# Fitting a helical binder to an acidic site on peptide deformylase

How can a protein cover a surface where carboxylates lie beside aromatic and aliphatic side chains? Nonpolar groups benefit from burial, but a carboxylate stripped of water needs another partner. This is the problem posed by our site on bacterial peptide deformylase, the enzyme that removes the formyl group from newly made proteins.

Target sequence: MGIRNIRKNGDEVLRKKCKPVEKITNRTLQILDDMVDTMYEADGVGLAAPQIGILQKMFVIDVYDGEGVRVFINPEILEMSGSQTGEEGCLSIPGELGEVERANYVKVKALNEKGEEFTLEATELLARAIQHENDHLYGKLFIDNIK

Starting binder, a helical miniprotein of 84 residues: DLEEFKRLFEEIFEAVEKYEAYEEQLAALRRLAREMAGDEEFLREAYANLLSIYKNDPEFRRKYRSKAFHLLKAMREAIEELEQ

Predicted starting complex, target first:
């Protein structure tokens, strides 16, 4: 169980762009394990690697839909449609909430921790979480989108 | 015994699946941790064993990760309350 320090808004790492994961190594898997445990410890539904200071294109999500944690390595959003507006918070911006408009549907392609490609179609909360976490990989925070 | 605790936790995690809502499953696990606090020695032993299983059994962790983590967190909080 490895709990990592979650970087907070104002830290430049949160504004940098991440690089693709070229090879999934034992270190990659350990970072992912730590990300999941760190997310759960903080009562979050998602965590992206830059939030623990790792500039790699990966994030983890558990929206408590009974499917457990989902791992996304080198995610690529293929389709977005529809609209939803709802409250978002971020583990890197504690105590802040904001109304954010997102697509209601996303189709995303990524690798799992075994390096196997998968495609996932998501709506509602899961779609929101995917868009939120994907933004972190490009240095974007939800507060950039508050109206 | 580590294997005896592993079977106990597996039974617990499967039993809470009777609740369709996942939040109810987690609430039941948190309630169990508070009930265990009635026996501090047992609570500490159960916590140590679940933590060891979680760290060292990848198959168990893959299958029960969220439930095990949240039960561990609730047990730790109960232990901390006893120490106040």
């Amino acid at each position: 169980m490895g709990i990592r320090n979650i970087r907070k808004n104002g830290d430049e790492v949160l504004r940098k762009k991440c690089k693709p994961v070229e090879k999934i190594t034992n270190r990659t898997l350990q970072i992912l394990d730590d990300m999941v445990d760190t997310m759960y410890e903080a009562d979050g539904v998602g965590l992206a690697a830059p939030q623990i200071g790792i500039l790699q294109k990966m994030f983890v999500i558990d929206v408590y839909d009974g499917e457990g944690v989902r791992v996304f390595i080198n995610p690529e959003i293929l389709e977005m449609s529809g609209s939803q507006t709802g409250e978002e918070g971020c583990l890197s911006i504690p105590g802040e909430l904001g109304e954010v408009e997102r697509a209601n549907y996303v189709k995303v392609k990524a690798l799992n921790e075994k390096g196997e490609e998968f495609t996932l179609e998501a709506t509602e909360l899961l779609a929101r979480a995917i868009q939120h976490e994907n933004d972190h990989l490009y240095g974007k925070l939800f507060i950039d989108n508050i109206k | 015994d580590l294997e005896e605790f592993k079977r106990l936790f597996e039974e617990i995690f499967e039993a809470v699946e009777k609740y369709e809502a996942y939040e109810e499953q987690l609430a039941a696990l948190r309630r169990l941790a508070r009930e265990m606090a009635g026996d501090e020695e047992f609570l500490r032993e159960a916590y140590a064993n679940l933590l060891s299983i979680y760290k060292n059994d990848p198959e168990f962790r893959r299958k029960y990760r969220s439930k095990a983590f949240h039960l561990l967190k609730a047990m730790r909080e109960a232990i901390e309350e006893l120490e106040q």

All structures and binding effects described here come from computation, and none is measured.

The target presents D33, V36, D37, Y40 and E41 on a helix, flanked by M1, I3, D43, D62 and Y64 in loops. The binder approaches mainly with helix 4, joined by helices 2 and 3. Each candidate is made by editing the incumbent, the best design so far, and is compared with it. Edits always refer to the binder.

## The target's helix and N-terminus

We begin with I53L, R61K and A78I. Binder R61 only grazes target D33, and the other two residues have no lasting target contact. Predicted binding is improved, and this candidate becomes the incumbent. K61 forms a salt bridge with D33, while L53 and I78 remain out of contact. The new charge pair is a plausible cause, although effects within the binder may contribute.

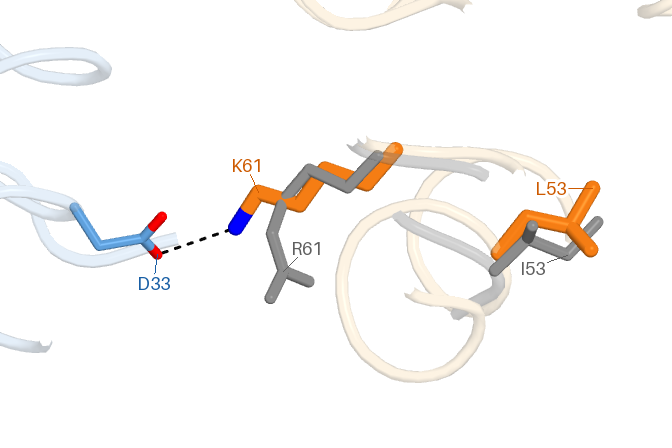
R61K and I53L with target D33, showing old side chains in gray, new ones in orange and target residues in blue. In every panel, a dashed line is a polar contact in that particular model; a bond that most other predictions lack is treated as absent in the text.

Next come Y54F and K55E in helix 3. Y54 lies against target M1 and D37 and hydrogen-bonds to D37, while K55 just brushes M1. The modelled interaction gets weaker. E55 gains a hydrogen bond to the M1 backbone, but F54 keeps only the M1 packing. Removing the hydroxyl probably deprives D37 of a useful partner.

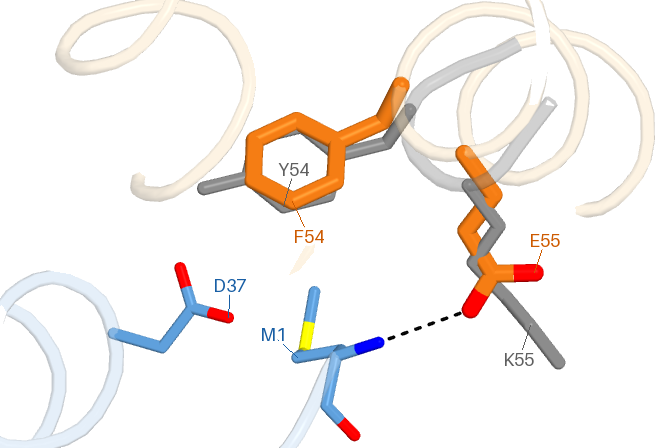
Y54F and K55E with target M1 and D37.

Consider Y22W, L51N and F69W. Y22 rests on target Y64, L51 skims M1, and F69 nestles among M1, I3, D37, Y40 and E41. Predicted binding is essentially unchanged, so the incumbent stays. Both tryptophans keep the earlier packing, W69 adds a hydrogen bond to E41, and N51 loses touch with the target. There seems to be room for a larger ring at 69.

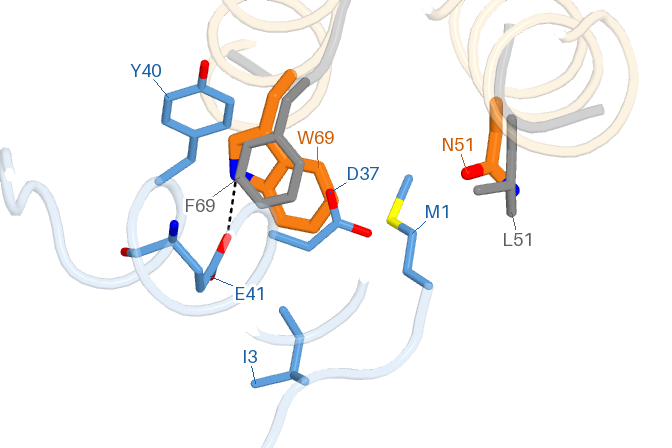
F69W and L51N with target M1, I3, D37, Y40 and E41.

Y22E and F69Y alter the same residues, one against target Y64 and the other between the target's helix and N-terminus. The predicted effect is about neutral, and neither edit is kept. Y69 hydrogen-bonds to E41 but loses I3. E22 still meets Y64 and bonds to the backbone of target G66, yet sits near the like charge of D62. Binder L26 and H70 gain packing on Y64, as does L51 on M1. Gains and costs may cancel.

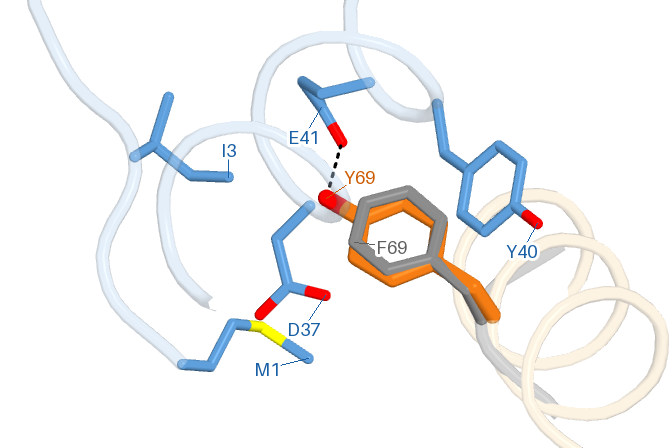
F69Y with target M1, I3, D37, Y40 and E41.

With E45A and K55D, we change a residue without steady target contact and the lysine that brushes target M1. The modelled interaction gets stronger, and both edits carry forward. A45 remains out of contact, D55 hydrogen-bonds to the M1 backbone, and binder L51 settles against M1. A short carboxylate may suit this chain end. Glutamate made such a bond too, so the accompanying Y54F looks the likelier cause of that earlier decline.

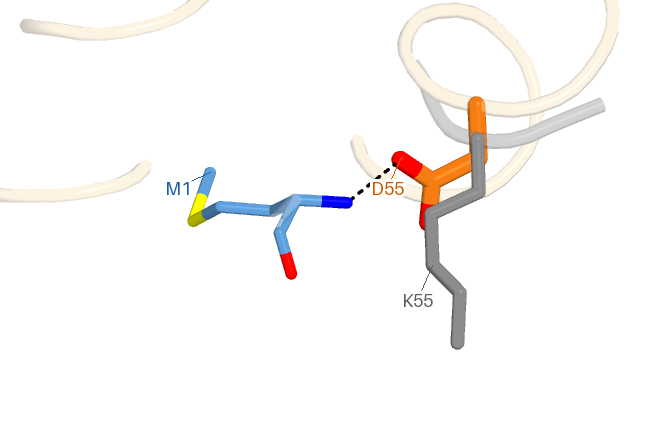
K55D with target M1.

## The surface around target Y40 and Y64

The next candidate carries Y22T and H70L. In the incumbent, Y22 both packs against and hydrogen-bonds to target Y64, while H70 leans on Y40. Predicted binding is reduced. T22 retains only the packing, and L70 leaves Y40 and scarcely reaches Y64. The flat histidine ring may cover Y40 better than leucine does, though the edits cannot be separated.

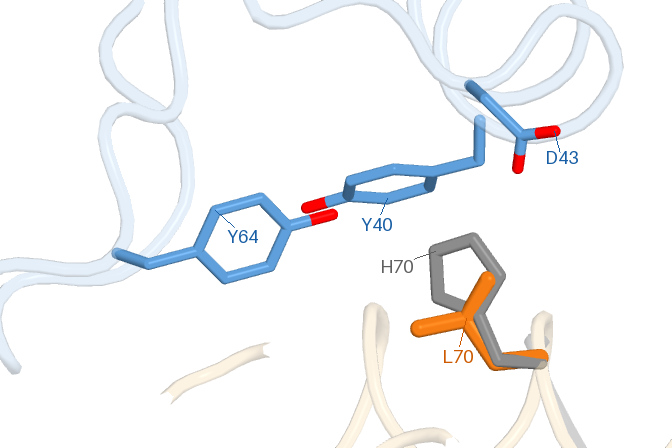
H70L with target Y40, D43 and Y64.

Now take Y54V, F69K and H70K. These replace the hydrogen-bond partner of target D37, the ring reaching from M1 to E41, and the histidine on Y40. The predicted effect is strongly negative, and the binder cannot be placed reliably, so no new contacts can be read. Extra positive charge apparently cannot make up for the lost rings, even at an acidic site.

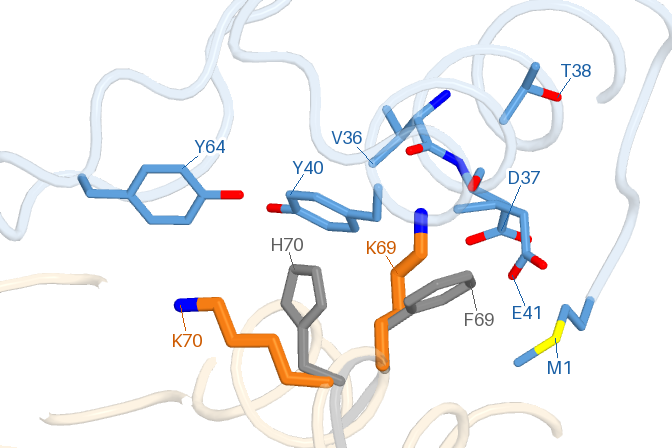
F69K and H70K laid onto the incumbent's pose, with target M1, V36, D37, Y40, E41 and Y64.

K18A and S66M change a helix 1 residue with no regular target contact and a serine touching target Y40. The modelled interaction holds about level, and the incumbent remains. A18 stays out of contact, while M66 spans Y40 and Y64. Methionine is a natural fit against aromatic faces, but the added contact brings no evident net benefit here.

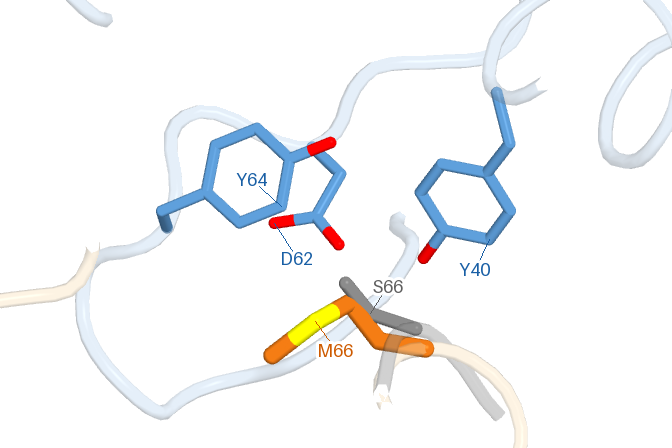
S66M with target Y40, D62 and Y64.

In Y54A, F69L and H70L, nonpolar residues replace the rings that together cover target M1, I3, D37, Y40 and E41. Predicted binding is sharply reduced, and no trustworthy arrangement of the complex emerges. Hydrophobicity alone seems insufficient: ring shape and the Y54 hydroxyl probably matter, although we cannot apportion the loss.

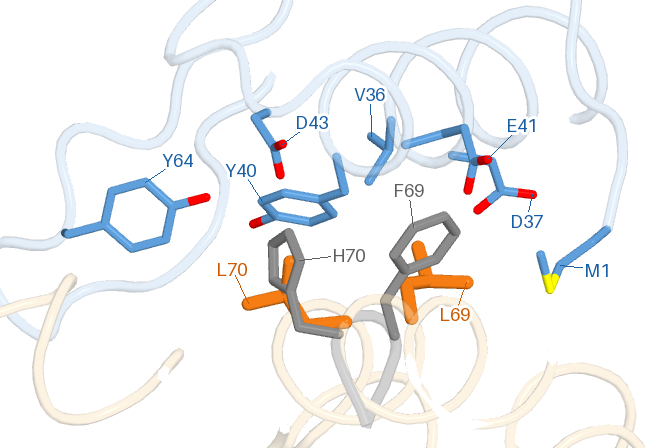
F69L and H70L with target M1, V36, D37, Y40, E41, D43 and Y64.

## The rim of the interface

Y22F, D55E and K61R are all conservative edits. Y22 hydrogen-bonds to target Y64, D55 bonds to the M1 backbone, and K61 pairs with D33. The predicted effect is negative. F22 keeps its packing without the hydrogen bond, E55 preserves the backbone bond, and R61 bridges both D33 and D37. Binder L51, however, slips off M1. The longer side chain at 55 may disturb that fit, and an added salt bridge evidently does not guarantee a gain.

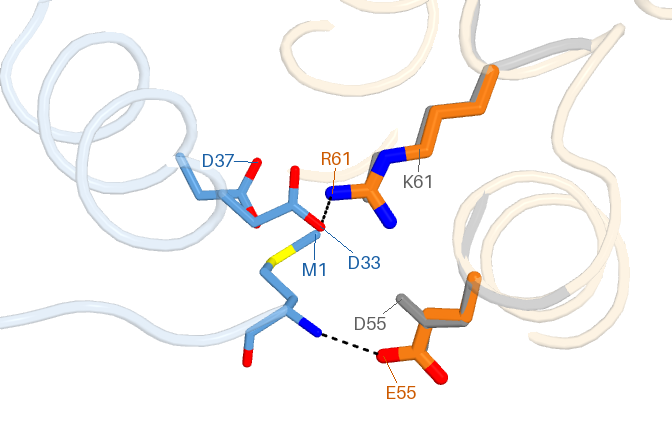
K61R and D55E with target M1, D33 and D37.

L51F, D55W and F69N all concern neighbors of target M1: L51 packs against it, D55 bonds to its backbone, and F69 covers it along with I3 and the nearby helix. The modelled interaction gets much weaker, leaving the binder's position uncertain. Asparagine may leave too little nonpolar surface at 69, and the bulky newcomers could crowd M1.

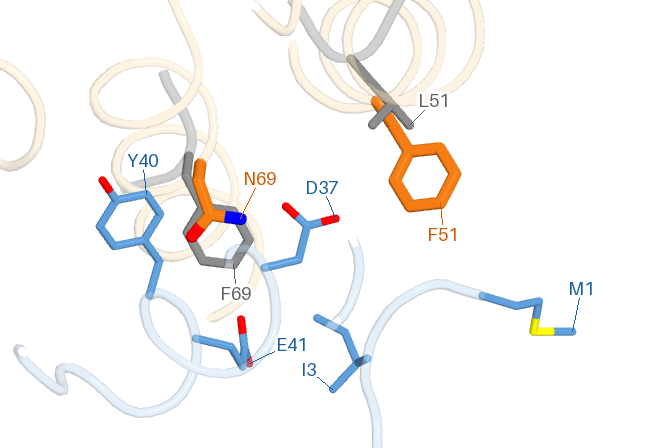
F69N and L51F with target M1, I3, D37, Y40 and E41.

We turn to Y22P, S66M and K67L. Y22 packs on and hydrogen-bonds to target Y64, S66 touches Y40, and K67 has no persistent target contact. The predicted effect is positive, making this the incumbent. P22 packs against Y64, M66 again spans Y40 and Y64, and L67 stays out of contact. The contacts do not explain the gain, since S66M made little difference alongside K18A. Proline might reshape helix 2, or L67 might alter the binder's own packing. The hydrogen bond from position 22 appears dispensable.

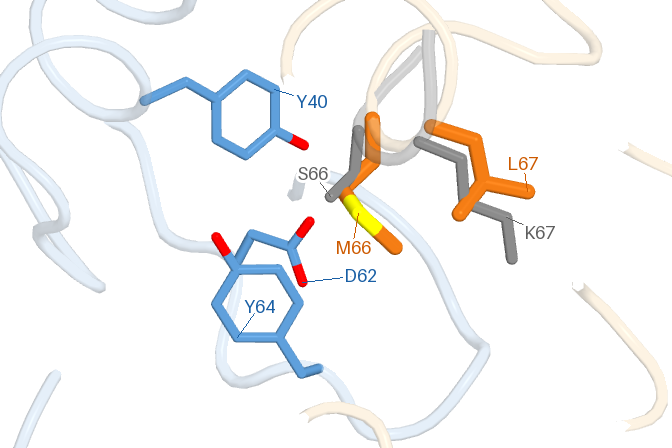
S66M and K67L with target Y40, D62 and Y64.

## The target's carboxylates

Y54F, K61L and F69Y alter the hydrogen-bond donor to target D37, the lysine paired with D33, and the central ring beside Y40 and E41. Predicted binding is greatly reduced. F54 packs on M1 and D37 without the hydrogen bond, L61 loses contact, and Y69 keeps the packing while bonding to E41. Because tyrosine at 69 appeared tolerated earlier, the lost partners of D33 and D37 are the likelier cause.

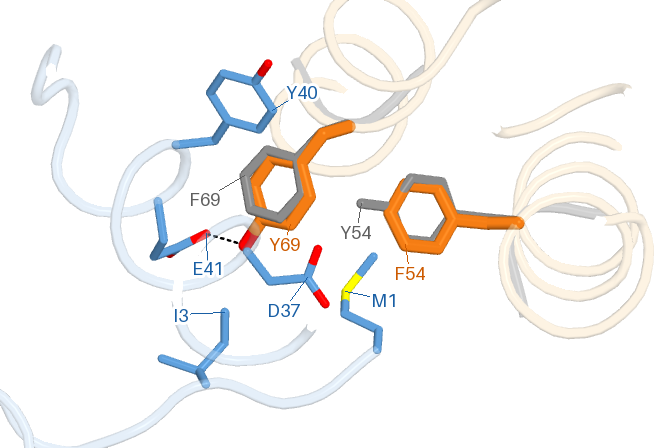
F69Y and Y54F with target M1, I3, D37, Y40 and E41.

Another candidate combines Y54D, K61M and K73Y. Y54 bonds to target D37 and K61 pairs with D33. K73 lies along E41, bonds to its backbone and forms a salt bridge with D43. The modelled interaction gets far weaker, with no dependable placement of the binder. Removing positive charges while introducing an acid near D37 plausibly spoils the electrostatic match.

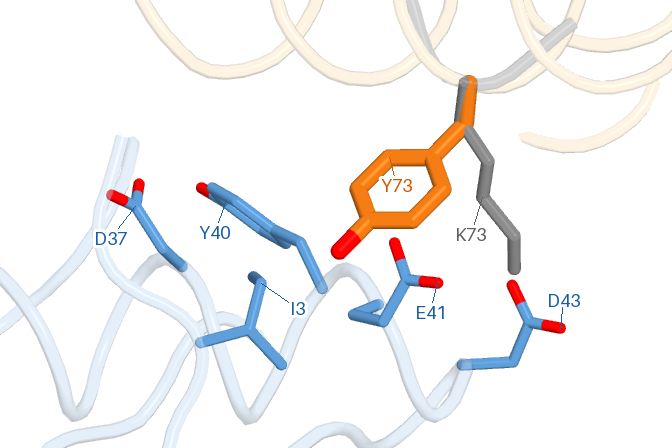
K73Y laid onto the incumbent's pose, with target I3, D37, Y40, E41 and D43.

F69L, L72V and R76Q run along helix 4. F69 fills the space between the target's N-terminus and helix, L72 touches target M1, and R76 pairs with E41. The predicted effect is heavily negative, and the complex is too uncertain to inspect. Smaller side chains probably loosen the packing around M1, while glutamine cannot balance the charge of E41.

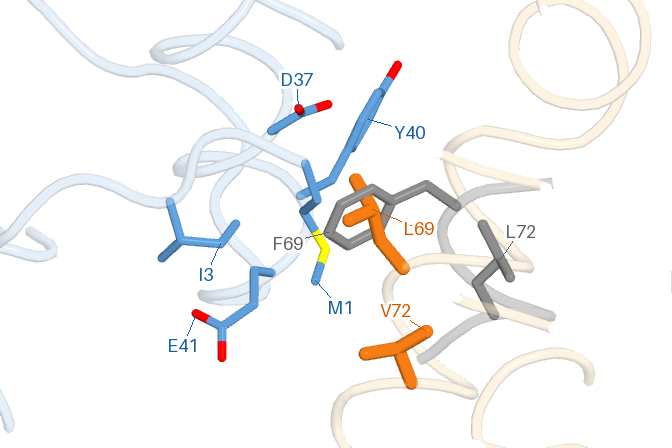
F69L and L72V with target M1, I3, D37, Y40 and E41.

Now consider R65H, L72I and K73N. R65 forms salt bridges with target D33 and D37, bonds to the D33 backbone and rests on V36. L72 touches M1, and K73 engages E41 and D43. Predicted binding is reduced by a wide margin. H65 packs on V36 and Y40 and hydrogen-bonds to D37, N73 bonds to E41, and I72 still meets M1. The salt bridges from 65 and 73 vanish. Binder K61 picks up D37, but L51 leaves M1 and H70 leaves Y40. Short, largely neutral groups seem to be poor substitutes for long cations here.

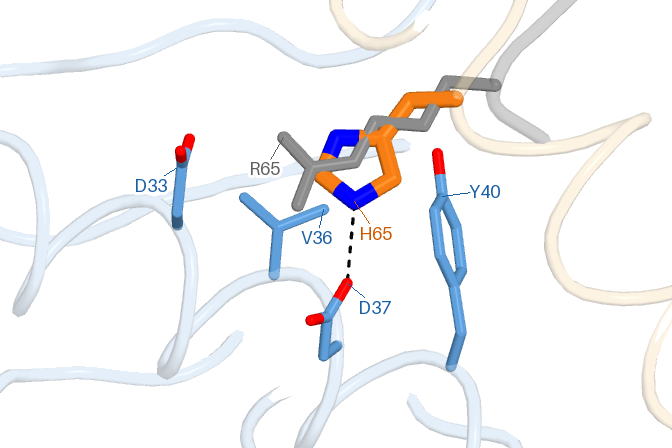
R65H with target D33, V36, D37 and Y40.

## The whole interface

The best design is the candidate that introduced Y22P, S66M and K67L, which also inherits I53L, R61K, A78I, E45A and K55D. Its predicted binding is greatly improved over the start, and its interface is modelled with confidence.

Final binder: DLEEFKRLFEEIFEAVEKYEAPEEQLAALRRLAREMAGDEEFLRAAYANLLSLYDNDPEFKRKYRMLAFHLLKAMREIIEELEQ

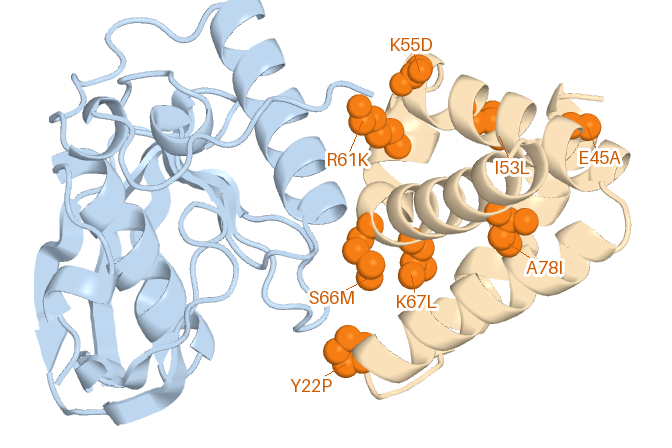
The final complex, with the target pale blue, the binder pale orange and side chains that differ from the start as orange spheres.

Although no edit was tested alone, the predictions favor an aromatic center bordered by positive charges. Binder position 69 calls for a ring against target M1, Y40 and E41: phenylalanine serves, and tyrosine or tryptophan appears tolerated. Position 54 favors tyrosine, which both covers M1 and hydrogen-bonds to D37. Long cations suit the target's acids, with K61 at D33, R65 at D33 and D37, K73 at D43 and R76 at E41.

At the edges, the favored design surrounds target M1 with L51, L72 and D55, and covers Y40 and Y64 with M66, H70 and P22. The predictions argue against nonaromatic residues at 69, losing the hydroxyl at 54, and neutralizing the basic residues that face the target's carboxylates.